User: How can an antibody grip a surface where greasy side chains lie among charged and polar ones, across a helix and nearby loops? The target is a bacterial dinitrogenase iron-molybdenum cofactor biosynthesis domain-containing protein.

Target: MKILITVQDNNVAPRFDQATEVIIAEHDGQKLMAEPRTIILPHKSADELSDLIIKEGVQCVICGGIEETFYRFFNWKKITVIDGVIGSHGEAMQMAFVGSLRPGQILPSAKKST

Starting antibody Fv: VH: QVQLQESGPGLVKPSETLSLTCTVSGFDLSLYALHWVRQAPGKGLEWLGVILFLGYAFYNTPFTSRLTISVDTSKNQFSLKLSSVTAADTAVYYCARQEGPPNFHWGQGTLVTVSS VL: EIVLTQSPDFQSVTPKEKVTITCRASQSVSKELHWYQQKPDQSPKLLIKHASTLQSGIPSRFSGSGSGTDFTLTINSLEAEDAATYYCQQQFNLPFTFGQGTKLEIK

In silico complex, binder last:
Amino acid sequence: MKILITVQDNNVAPRFDQATEVIIAEHDGQKLMAEPRTIILPHKSADELSDLIIKEGVQCVICGGIEETFYRFFNWKKITVIDGVIGSHGEAMQMAFVGSLRPGQILPSAKKST
Amino acid sequence: QVQLQESGPGLVKPSETLSLTCTVSGFDLSLYALHWVRQAPGKGLEWLGVILFLGYAFYNTPFTSRLTISVDTSKNQFSLKLSSVTAADTAVYYCARQEGPPNFHWGQGTLVTVSS
Amino acid sequence: EIVLTQSPDFQSVTPKEKVTITCRASQSVSKELHWYQQKPDQSPKLLIKHASTLQSGIPSRFSGSGSGTDFTLTINSLEAEDAATYYCQQQFNLPFTFGQGTKLEIK
Repeated sequence: MKILITVQDNNVAPRFDQATEVIIAEHDGQKLMAEPRTIILPHKSADELSDLIIKEGVQCVICGGIEETFYRFFNWKKITVIDGVIGSHGEAMQMAFVGSLRPGQILPSAKKST
Repeated sequence: QVQLQESGPGLVKPSETLSLTCTVSGFDLSLYALHWVRQAPGKGLEWLGVILFLGYAFYNTPFTSRLTISVDTSKNQFSLKLSSVTAADTAVYYCARQEGPPNFHWGQGTLVTVSS
Repeated sequence: EIVLTQSPDFQSVTPKEKVTITCRASQSVSKELHWYQQKPDQSPKLLIKHASTLQSGIPSRFSGSGSGTDFTLTINSLEAEDAATYYCQQQFNLPFTFGQGTKLEIK
């Protein structure tokens, strides 16, 4: 399975359409196939990000807020979207890898205060 | 061939820190989810936590303040530290590598007794 | 966290009889409910994965059913070697959790 996480600094990007950095990871259900790759987009574009997702053969998109148009497009392409995730992209990756990441999840790193 | 072996002291005094090491062979531990599970004598299995390639760990709720899981790739080891132990922490401790979910490759387990 | 409650805690059973063990989750776990067998001084052994899929090498007398919150492990025609403690486990959400266990003894 190939997954993509939209990132901003250390976190899942708050908005899909504003993301310029993504991490792509591939796993066989047991282990990572290689170290995750970071891809930097030249500018903010949900259309270009969507094209990258299709071109790379991504099967699962992990993001923050996403417009319904793109959410429906990915579903139509049979790409799973785990949206509304708040917290570090490292935690999101870990939880996705063990199968425990859910839409709208507020991760422990986002709940940390003080 | 995949192997995991727990090691550490068999006896720990109350209020001290319990430290265990899982030594692995046959795989690159930086690519896998690595788990700790324990079982008190005559009791059920209790999942303690997991660590993955980024060094981030997720701990079971009762242990978030006392438990640390860490990885040393240069030694092919991952470790558990549990602070401020009591008799309730007496258990067999298992390390495990996650395989294709839900499968685990388990270690043999090691008994740790907390007693004065 | 998701609490798993097994029933019964203990059962003494005559060989060749059918055994049913239940597991109830405090919230839906979809099909991410798994069954383990543990014999004394051994690591847990996976029997059933994803509620109903038999793990490779496990005898066909073991079966599982259920989805959501209510799950059942069935042993058809119990054998002496099936004396063990049985646990359900969910991997739907972190933290992963186990049921309290069901100990089976042979009469």

Advisor: In general, it must cover the greasy patches while leaving polar groups with partners or water. Every structure and binding verdict here comes from computation, not measurement. Numbering runs sequentially along each chain rather than by an antibody scheme.

User: What does heavy-chain L54Y/P101N do?

Advisor: The starting design has no reliable placement on the target, so the old contacts are unknown. The variant is predicted to bind worse. It also lacks a clear placement, leaving the drop unexplained.

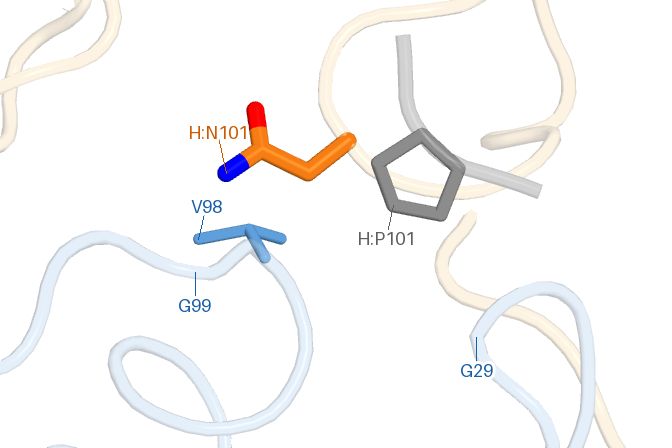
Heavy-chain P101N near target G29, V98 and G99, with the old side chain gray, the new one orange and target residues blue. Dashes in these pictures mark polar contacts in a single prediction; the discussion ignores those that don't recur across predictions.

User: And heavy-chain L31V/A33R?

Advisor: The old contacts are again unknown. This scores below the start, which remains the running best, and no dependable structure shows why.

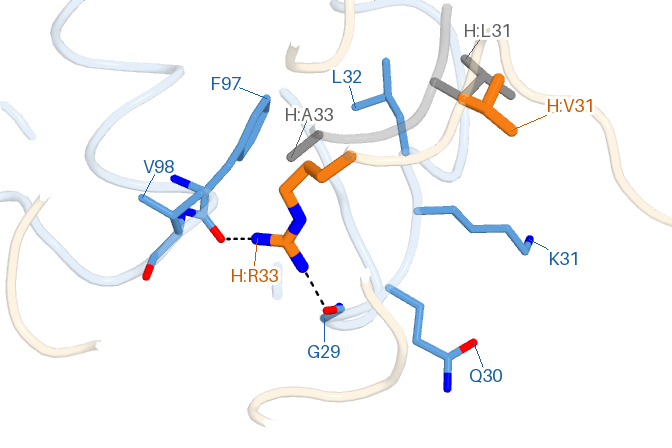
Heavy-chain L31V/A33R near target Q30, K31, L32 and F97.

User: What about heavy-chain F53H with light-chain F96W?

Advisor: Neither phenylalanine has known partners. The pair is predicted to boost binding greatly and becomes the running best. A defined pose emerges, with heavy-chain H53 against target E35 and P36, and light-chain W96 against target V98. Histidine may suit the acidic neighbour, and tryptophan may cover the valine more fully, but neither mutation is isolated.

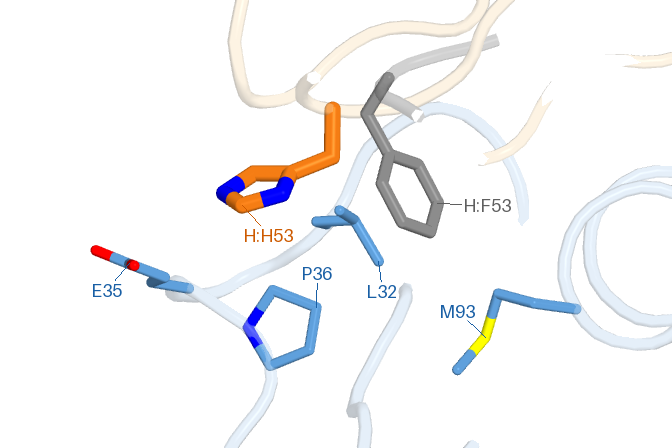
Heavy-chain F53H near target L32, E35, P36 and M93.

User: With those carried forward, how does heavy-chain L31Y/L52S fare?

Advisor: Heavy-chain L31 contacts target L32 and A34, sharing a backbone hydrogen bond with the former, while heavy-chain L52 rests on target L32 and F97. The modelled interface deteriorates sharply, and the pose becomes uncertain. Serine may uncover a hydrophobic patch, or tyrosine may crowd its neighbours.

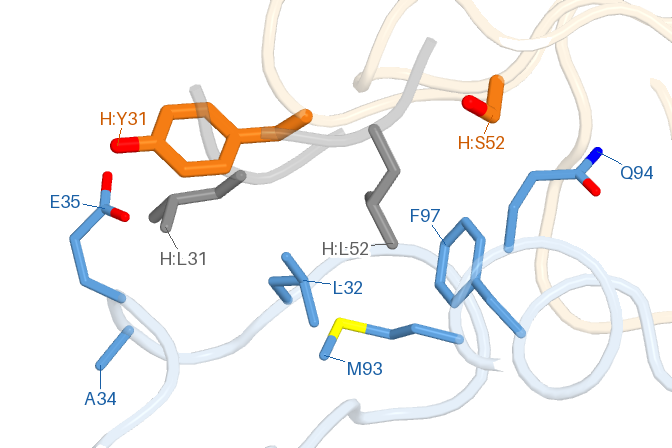
Heavy-chain L31Y/L52S near target L32, A34 and F97.

User: And heavy-chain A33Q with light-chain W96A?

Advisor: Heavy-chain A33 grazes target Q94 and F97, and light-chain W96 covers target V98. Predicted binding is far worse, with no settled pose. Losing the large ring or overfilling the alanine's space could be responsible.

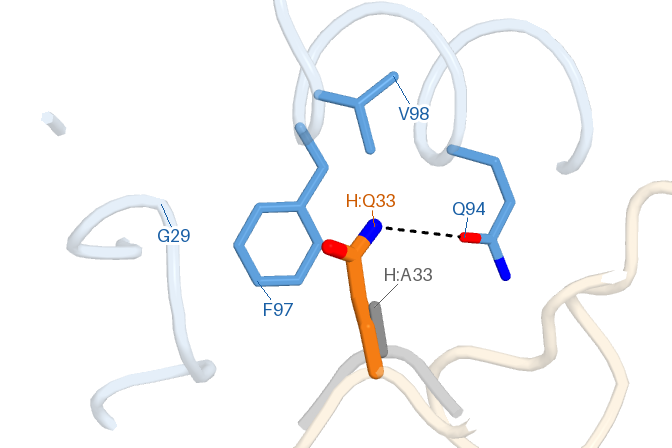
Heavy-chain A33Q near target Q94, F97 and V98.

User: What happens with heavy-chain L31D/F58L?

Advisor: Heavy-chain L31 lies against target L32 and A34, and heavy-chain F58 spans target E91, Q94, M95 and P108. The variant scores far below the running best and cannot be placed reliably. Aspartate may be costly beside nonpolar groups, and leucine offers less surface than a ring.

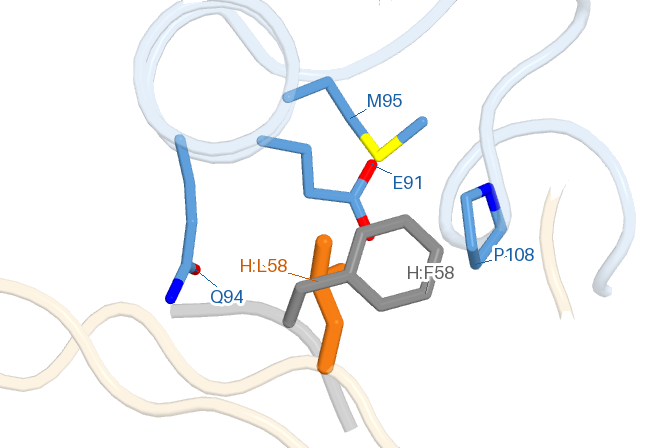
Heavy-chain F58L near target E91, Q94, M95 and P108.

User: How about light-chain F92Y/L94I?

Advisor: Light-chain F92 makes a backbone hydrogen bond to target S100, and light-chain L94 touches target Q94, M95 and V98. The mutations are predicted to diminish binding. The tyrosine lies against target R102 and makes a backbone hydrogen bond to it, while the isoleucine keeps only target M95. Its different branching may fit the helix less well.

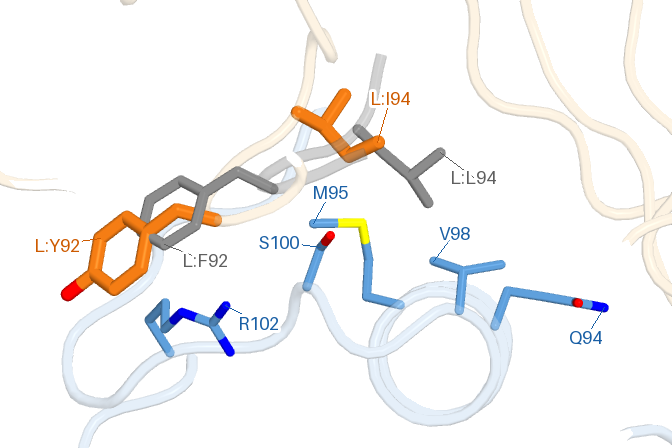
Light-chain F92Y/L94I near target M95, V98, S100 and R102.

User: And heavy-chain L52V/H53L/E99D with light-chain F92Y?

Advisor: In order, the old residues meet target L32 and F97, E35 and P36, Q30 (faintly), and S100. The set is predicted to be roughly neutral and is not kept. In a shifted pose, the valine meets target Q94, F97 and V98, while the leucine meets target L32 and F97 and makes a backbone hydrogen bond to Q94. The aspartate reaches target Q30, and the tyrosine target R102. Gains and losses may cancel.

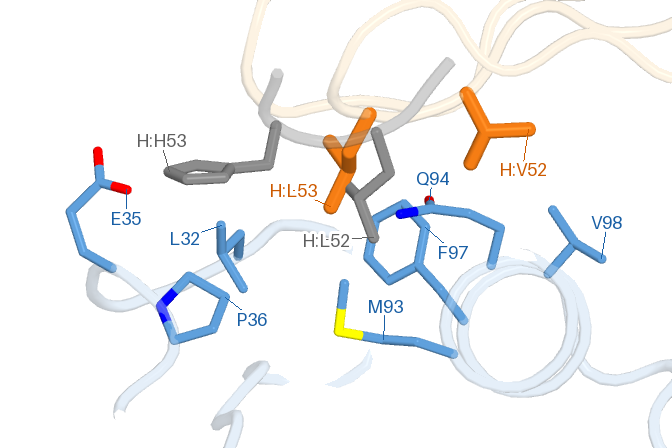
Heavy-chain L52V/H53L near target L32, Q94, F97 and V98.

User: What of heavy-chain L31D/A57T/E99D with light-chain F92Y?

Advisor: The leucine contacts target L32 and A34, the alanine brushes target G90 and E91, the glutamate skims target Q30, and the phenylalanine has its backbone bond to target S100. The combination is predicted to be strongly deleterious. No trustworthy pose remains, though charge replacing leucine is again a suspect.

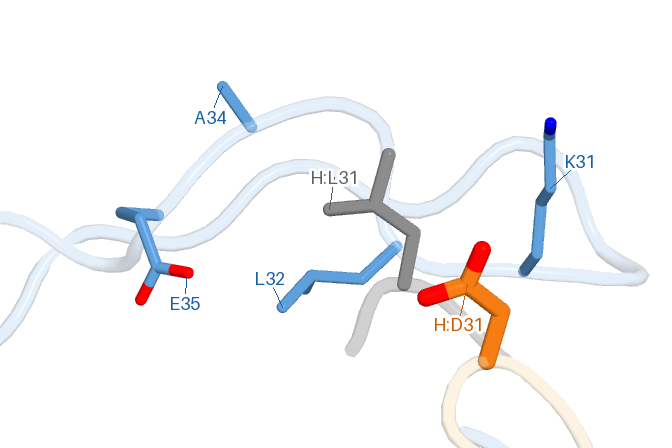
Heavy-chain L31D near target K31, L32, A34 and E35.

User: And heavy-chain Q98L with light-chain F92E?

Advisor: Heavy-chain Q98 lightly touches target Q30, F97 and V98, and light-chain F92 bonds to target S100. The modelled interface deteriorates greatly, even though the glutamate forms a salt bridge and backbone hydrogen bond with target R102, and the leucine meets target Q30. Elsewhere, heavy-chain L52 loses target L32 and heavy-chain H53 loses target P36. The charge pair may not repay that lost packing.

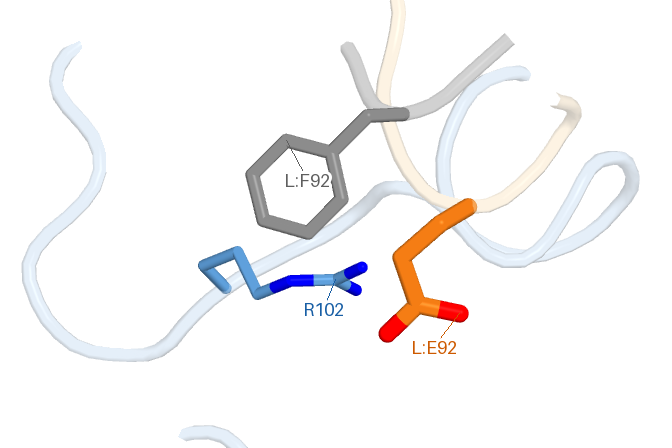
Light-chain F92E beside target R102.

User: What does heavy-chain V50R/E99Y with light-chain Q91N/N93Q do?

Advisor: Heavy-chain V50 sits against target Q94, and heavy-chain E99 grazes target Q30. Light-chain Q91 has no consistent partner, while light-chain N93 skims target S100 and R102. The variant is predicted to bind much worse, and its placement is unresolved. Arginine may be too large for the valine's space, among other possible causes.

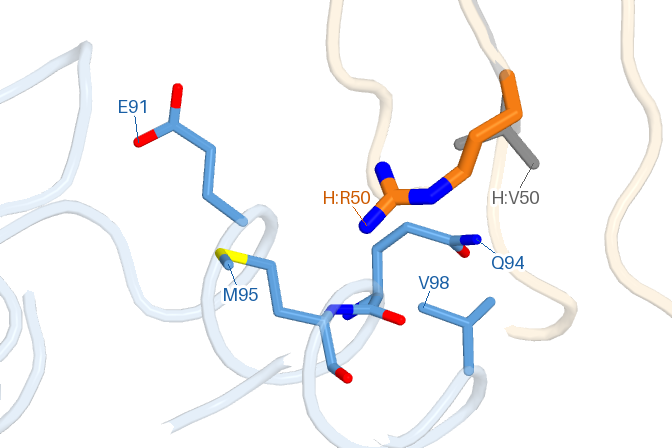
Heavy-chain V50R, overlaid on the earlier design's pose, near target E91, Q94, M95 and V98.

User: What about just heavy-chain L31D with light-chain F92Y?

Advisor: The leucine touches target L32 and A34, and the phenylalanine target S100. This scores far below the running best, without a clear pose. Since light-chain F92Y also occurs in a neutral variant, the aspartate seems the likelier cause.

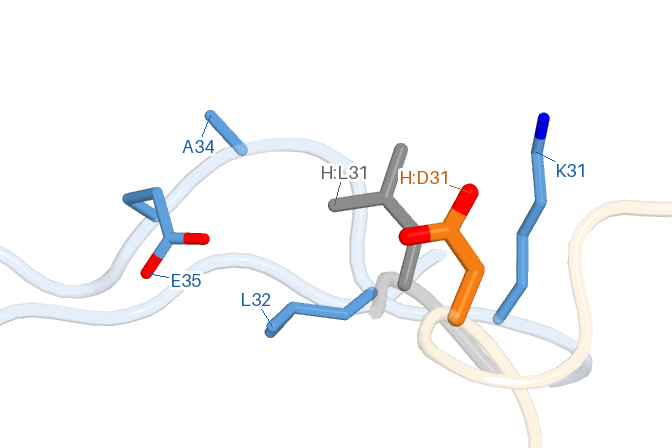
Heavy-chain L31D beside target K31, L32, A34 and E35.

User: And heavy-chain L31D/F58L/E99D with light-chain F92Y?

Advisor: Besides those same contacts, this involves heavy-chain F58 on the target helix and P108, and heavy-chain E99 near target Q30. It is predicted to diminish binding severely. The pose is undefined, so lost hydrophobic packing is only a plausible explanation.

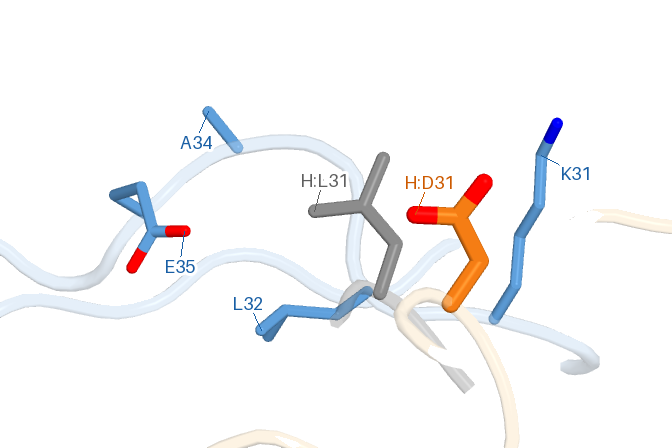
Heavy-chain L31D with target K31, L32, A34 and E35.

User: How does heavy-chain V50E/H53V with light-chain N93T/W96Y fare?

Advisor: In order, the old residues contact target Q94, E35 and P36, S100 and R102 (marginally), and V98. Predicted binding is far worse, with no reliable placement. Replacing both residues that first brought a defined pose may matter, as may the added charge.

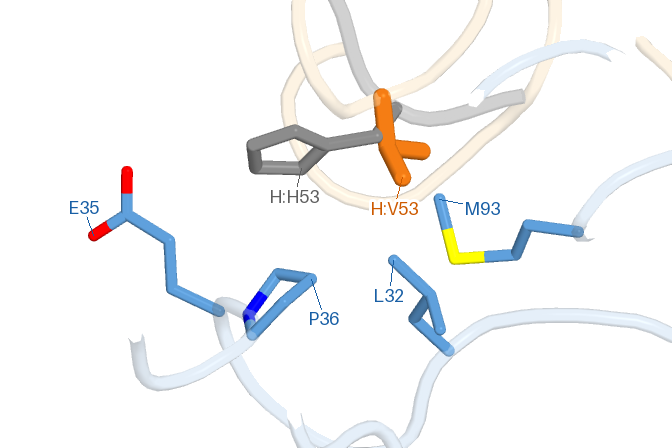
Heavy-chain H53V near target L32, E35, P36 and M93.

User: And heavy-chain A33V/Y56S with light-chain F92W/N93Q?

Advisor: Heavy-chain A33 grazes target Q94 and F97, heavy-chain Y56 covers target P36, G90 and M93, and the light-chain pair sits by target S100 and R102. The modelled interface deteriorates substantially. The valine gains target V98 and the tryptophan engages target R102, but the glutamine only brushes target S100, and the serine target Q94. Losing the tyrosine ring may outweigh the gains.

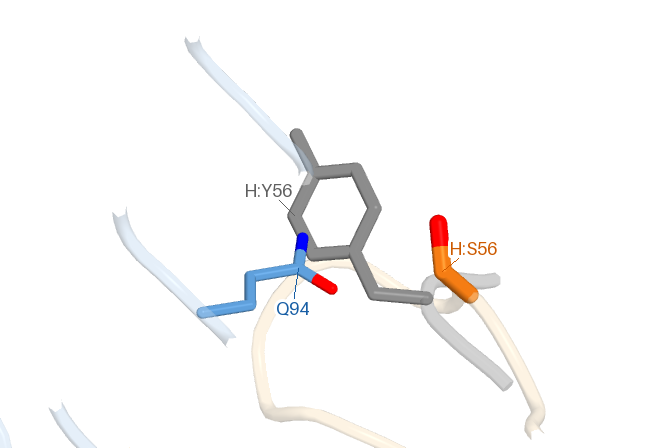
Heavy-chain Y56S near target Q94, with the old binder overlaid on the new pose.

User: What about heavy-chain Y56F/F58R?

Advisor: The tyrosine rests on target P36, G90 and M93, and the phenylalanine on target E91, Q94, M95 and P108. The pair is predicted to be highly deleterious, leaving the pose uncertain. Arginine may be a poor substitute for a ring against the helix, though the missing hydroxyl could also matter.

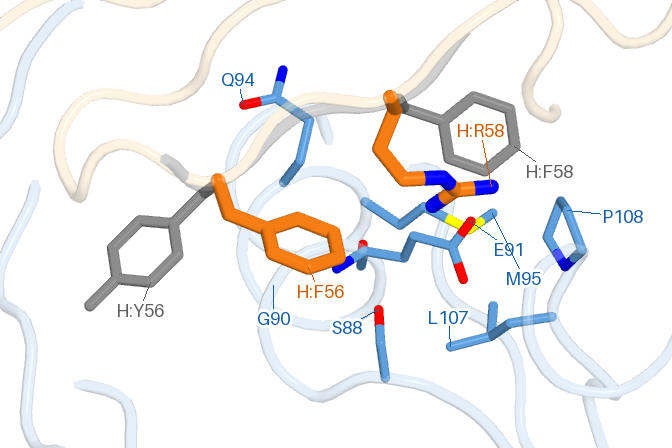
Heavy-chain Y56F/F58R, overlaid on the earlier design's pose, near target G90, E91, Q94, M95 and P108.

User: And heavy-chain L31D/E99D?

Advisor: The leucine lies on target L32 and A34, while the glutamate scarcely reaches target Q30. The variant scores far below the running best and has no dependable pose. Every variant containing heavy-chain L31D shares this fate, which implicates it, although it never appears alone.

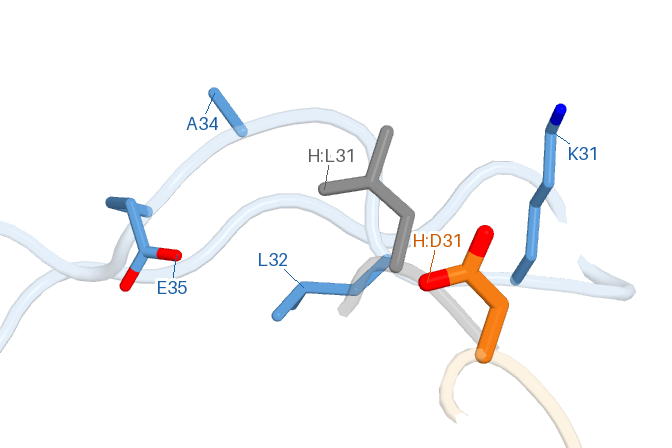
Heavy-chain L31D alongside target K31, L32, A34 and E35.

User: What does heavy-chain L52V/G100S/P102A with light-chain Q91H do?

Advisor: Heavy-chain L52 contacts target L32 and F97, heavy-chain G100 grazes target Q30, and the other two lack steady partners. The variant is predicted to bind better and becomes the running best. Heavy-chain V52 meets target Q94, F97 and V98, while light-chain H91 rests on target G99 and makes a backbone hydrogen bond to target S100. The serine only skims target G29, and the alanine has no stable contact. Broader coverage of the helix and following loop may explain the gain, but no single mutation can be credited.

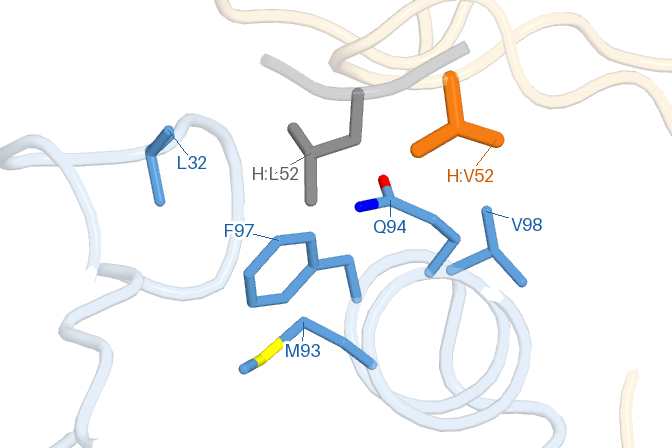
Heavy-chain L52V near target L32, Q94, F97 and V98.

User: Which design is best overall?

Advisor: That one, which carries heavy-chain L52V/F53H/G100S/P102A and light-chain Q91H/F96W. It scores far above the start, with moderate confidence in its predicted interface.

Final design: VH: QVQLQESGPGLVKPSETLSLTCTVSGFDLSLYALHWVRQAPGKGLEWLGVIVHLGYAFYNTPFTSRLTISVDTSKNQFSLKLSSVTAADTAVYYCARQESPANFHWGQGTLVTVSS VL: EIVLTQSPDFQSVTPKEKVTITCRASQSVSKELHWYQQKPDQSPKLLIKHASTLQSGIPSRFSGSGSGTDFTLTINSLEAEDAATYYCQQHFNLPWTFGQGTKLEIK

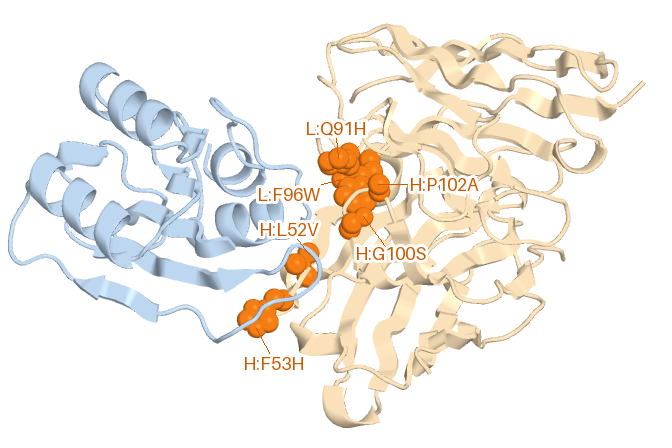
The whole final complex, with the target pale blue, the binder pale orange and side chains that differ from the start as orange spheres.

User: So what does this target want from a binder?

Advisor: The predictions favor hydrophobic and aromatic cover for the target helix from G90 to V98: a compact aliphatic heavy-chain V52, rings at heavy-chain Y56 and F58, and light-chain L94 and W96. Heavy-chain H53 links target L32 and Q94. On one flank, heavy-chain L31 and Y32 meet the target loop from Q30 to L32. On the other, the rings of light-chain H91 and F92 lie against target G99 and R102. Backbone hydrogen bonds support both flanks.

The predictions disfavor aspartate at heavy-chain 31, charge at heavy-chain 50, serine at heavy-chain 52, and losing the rings at heavy-chain 56 and 58 or light-chain 96. A salt bridge to target R102 does not guarantee a gain. Because the mutations come in groups, each of these preferences remains an inference.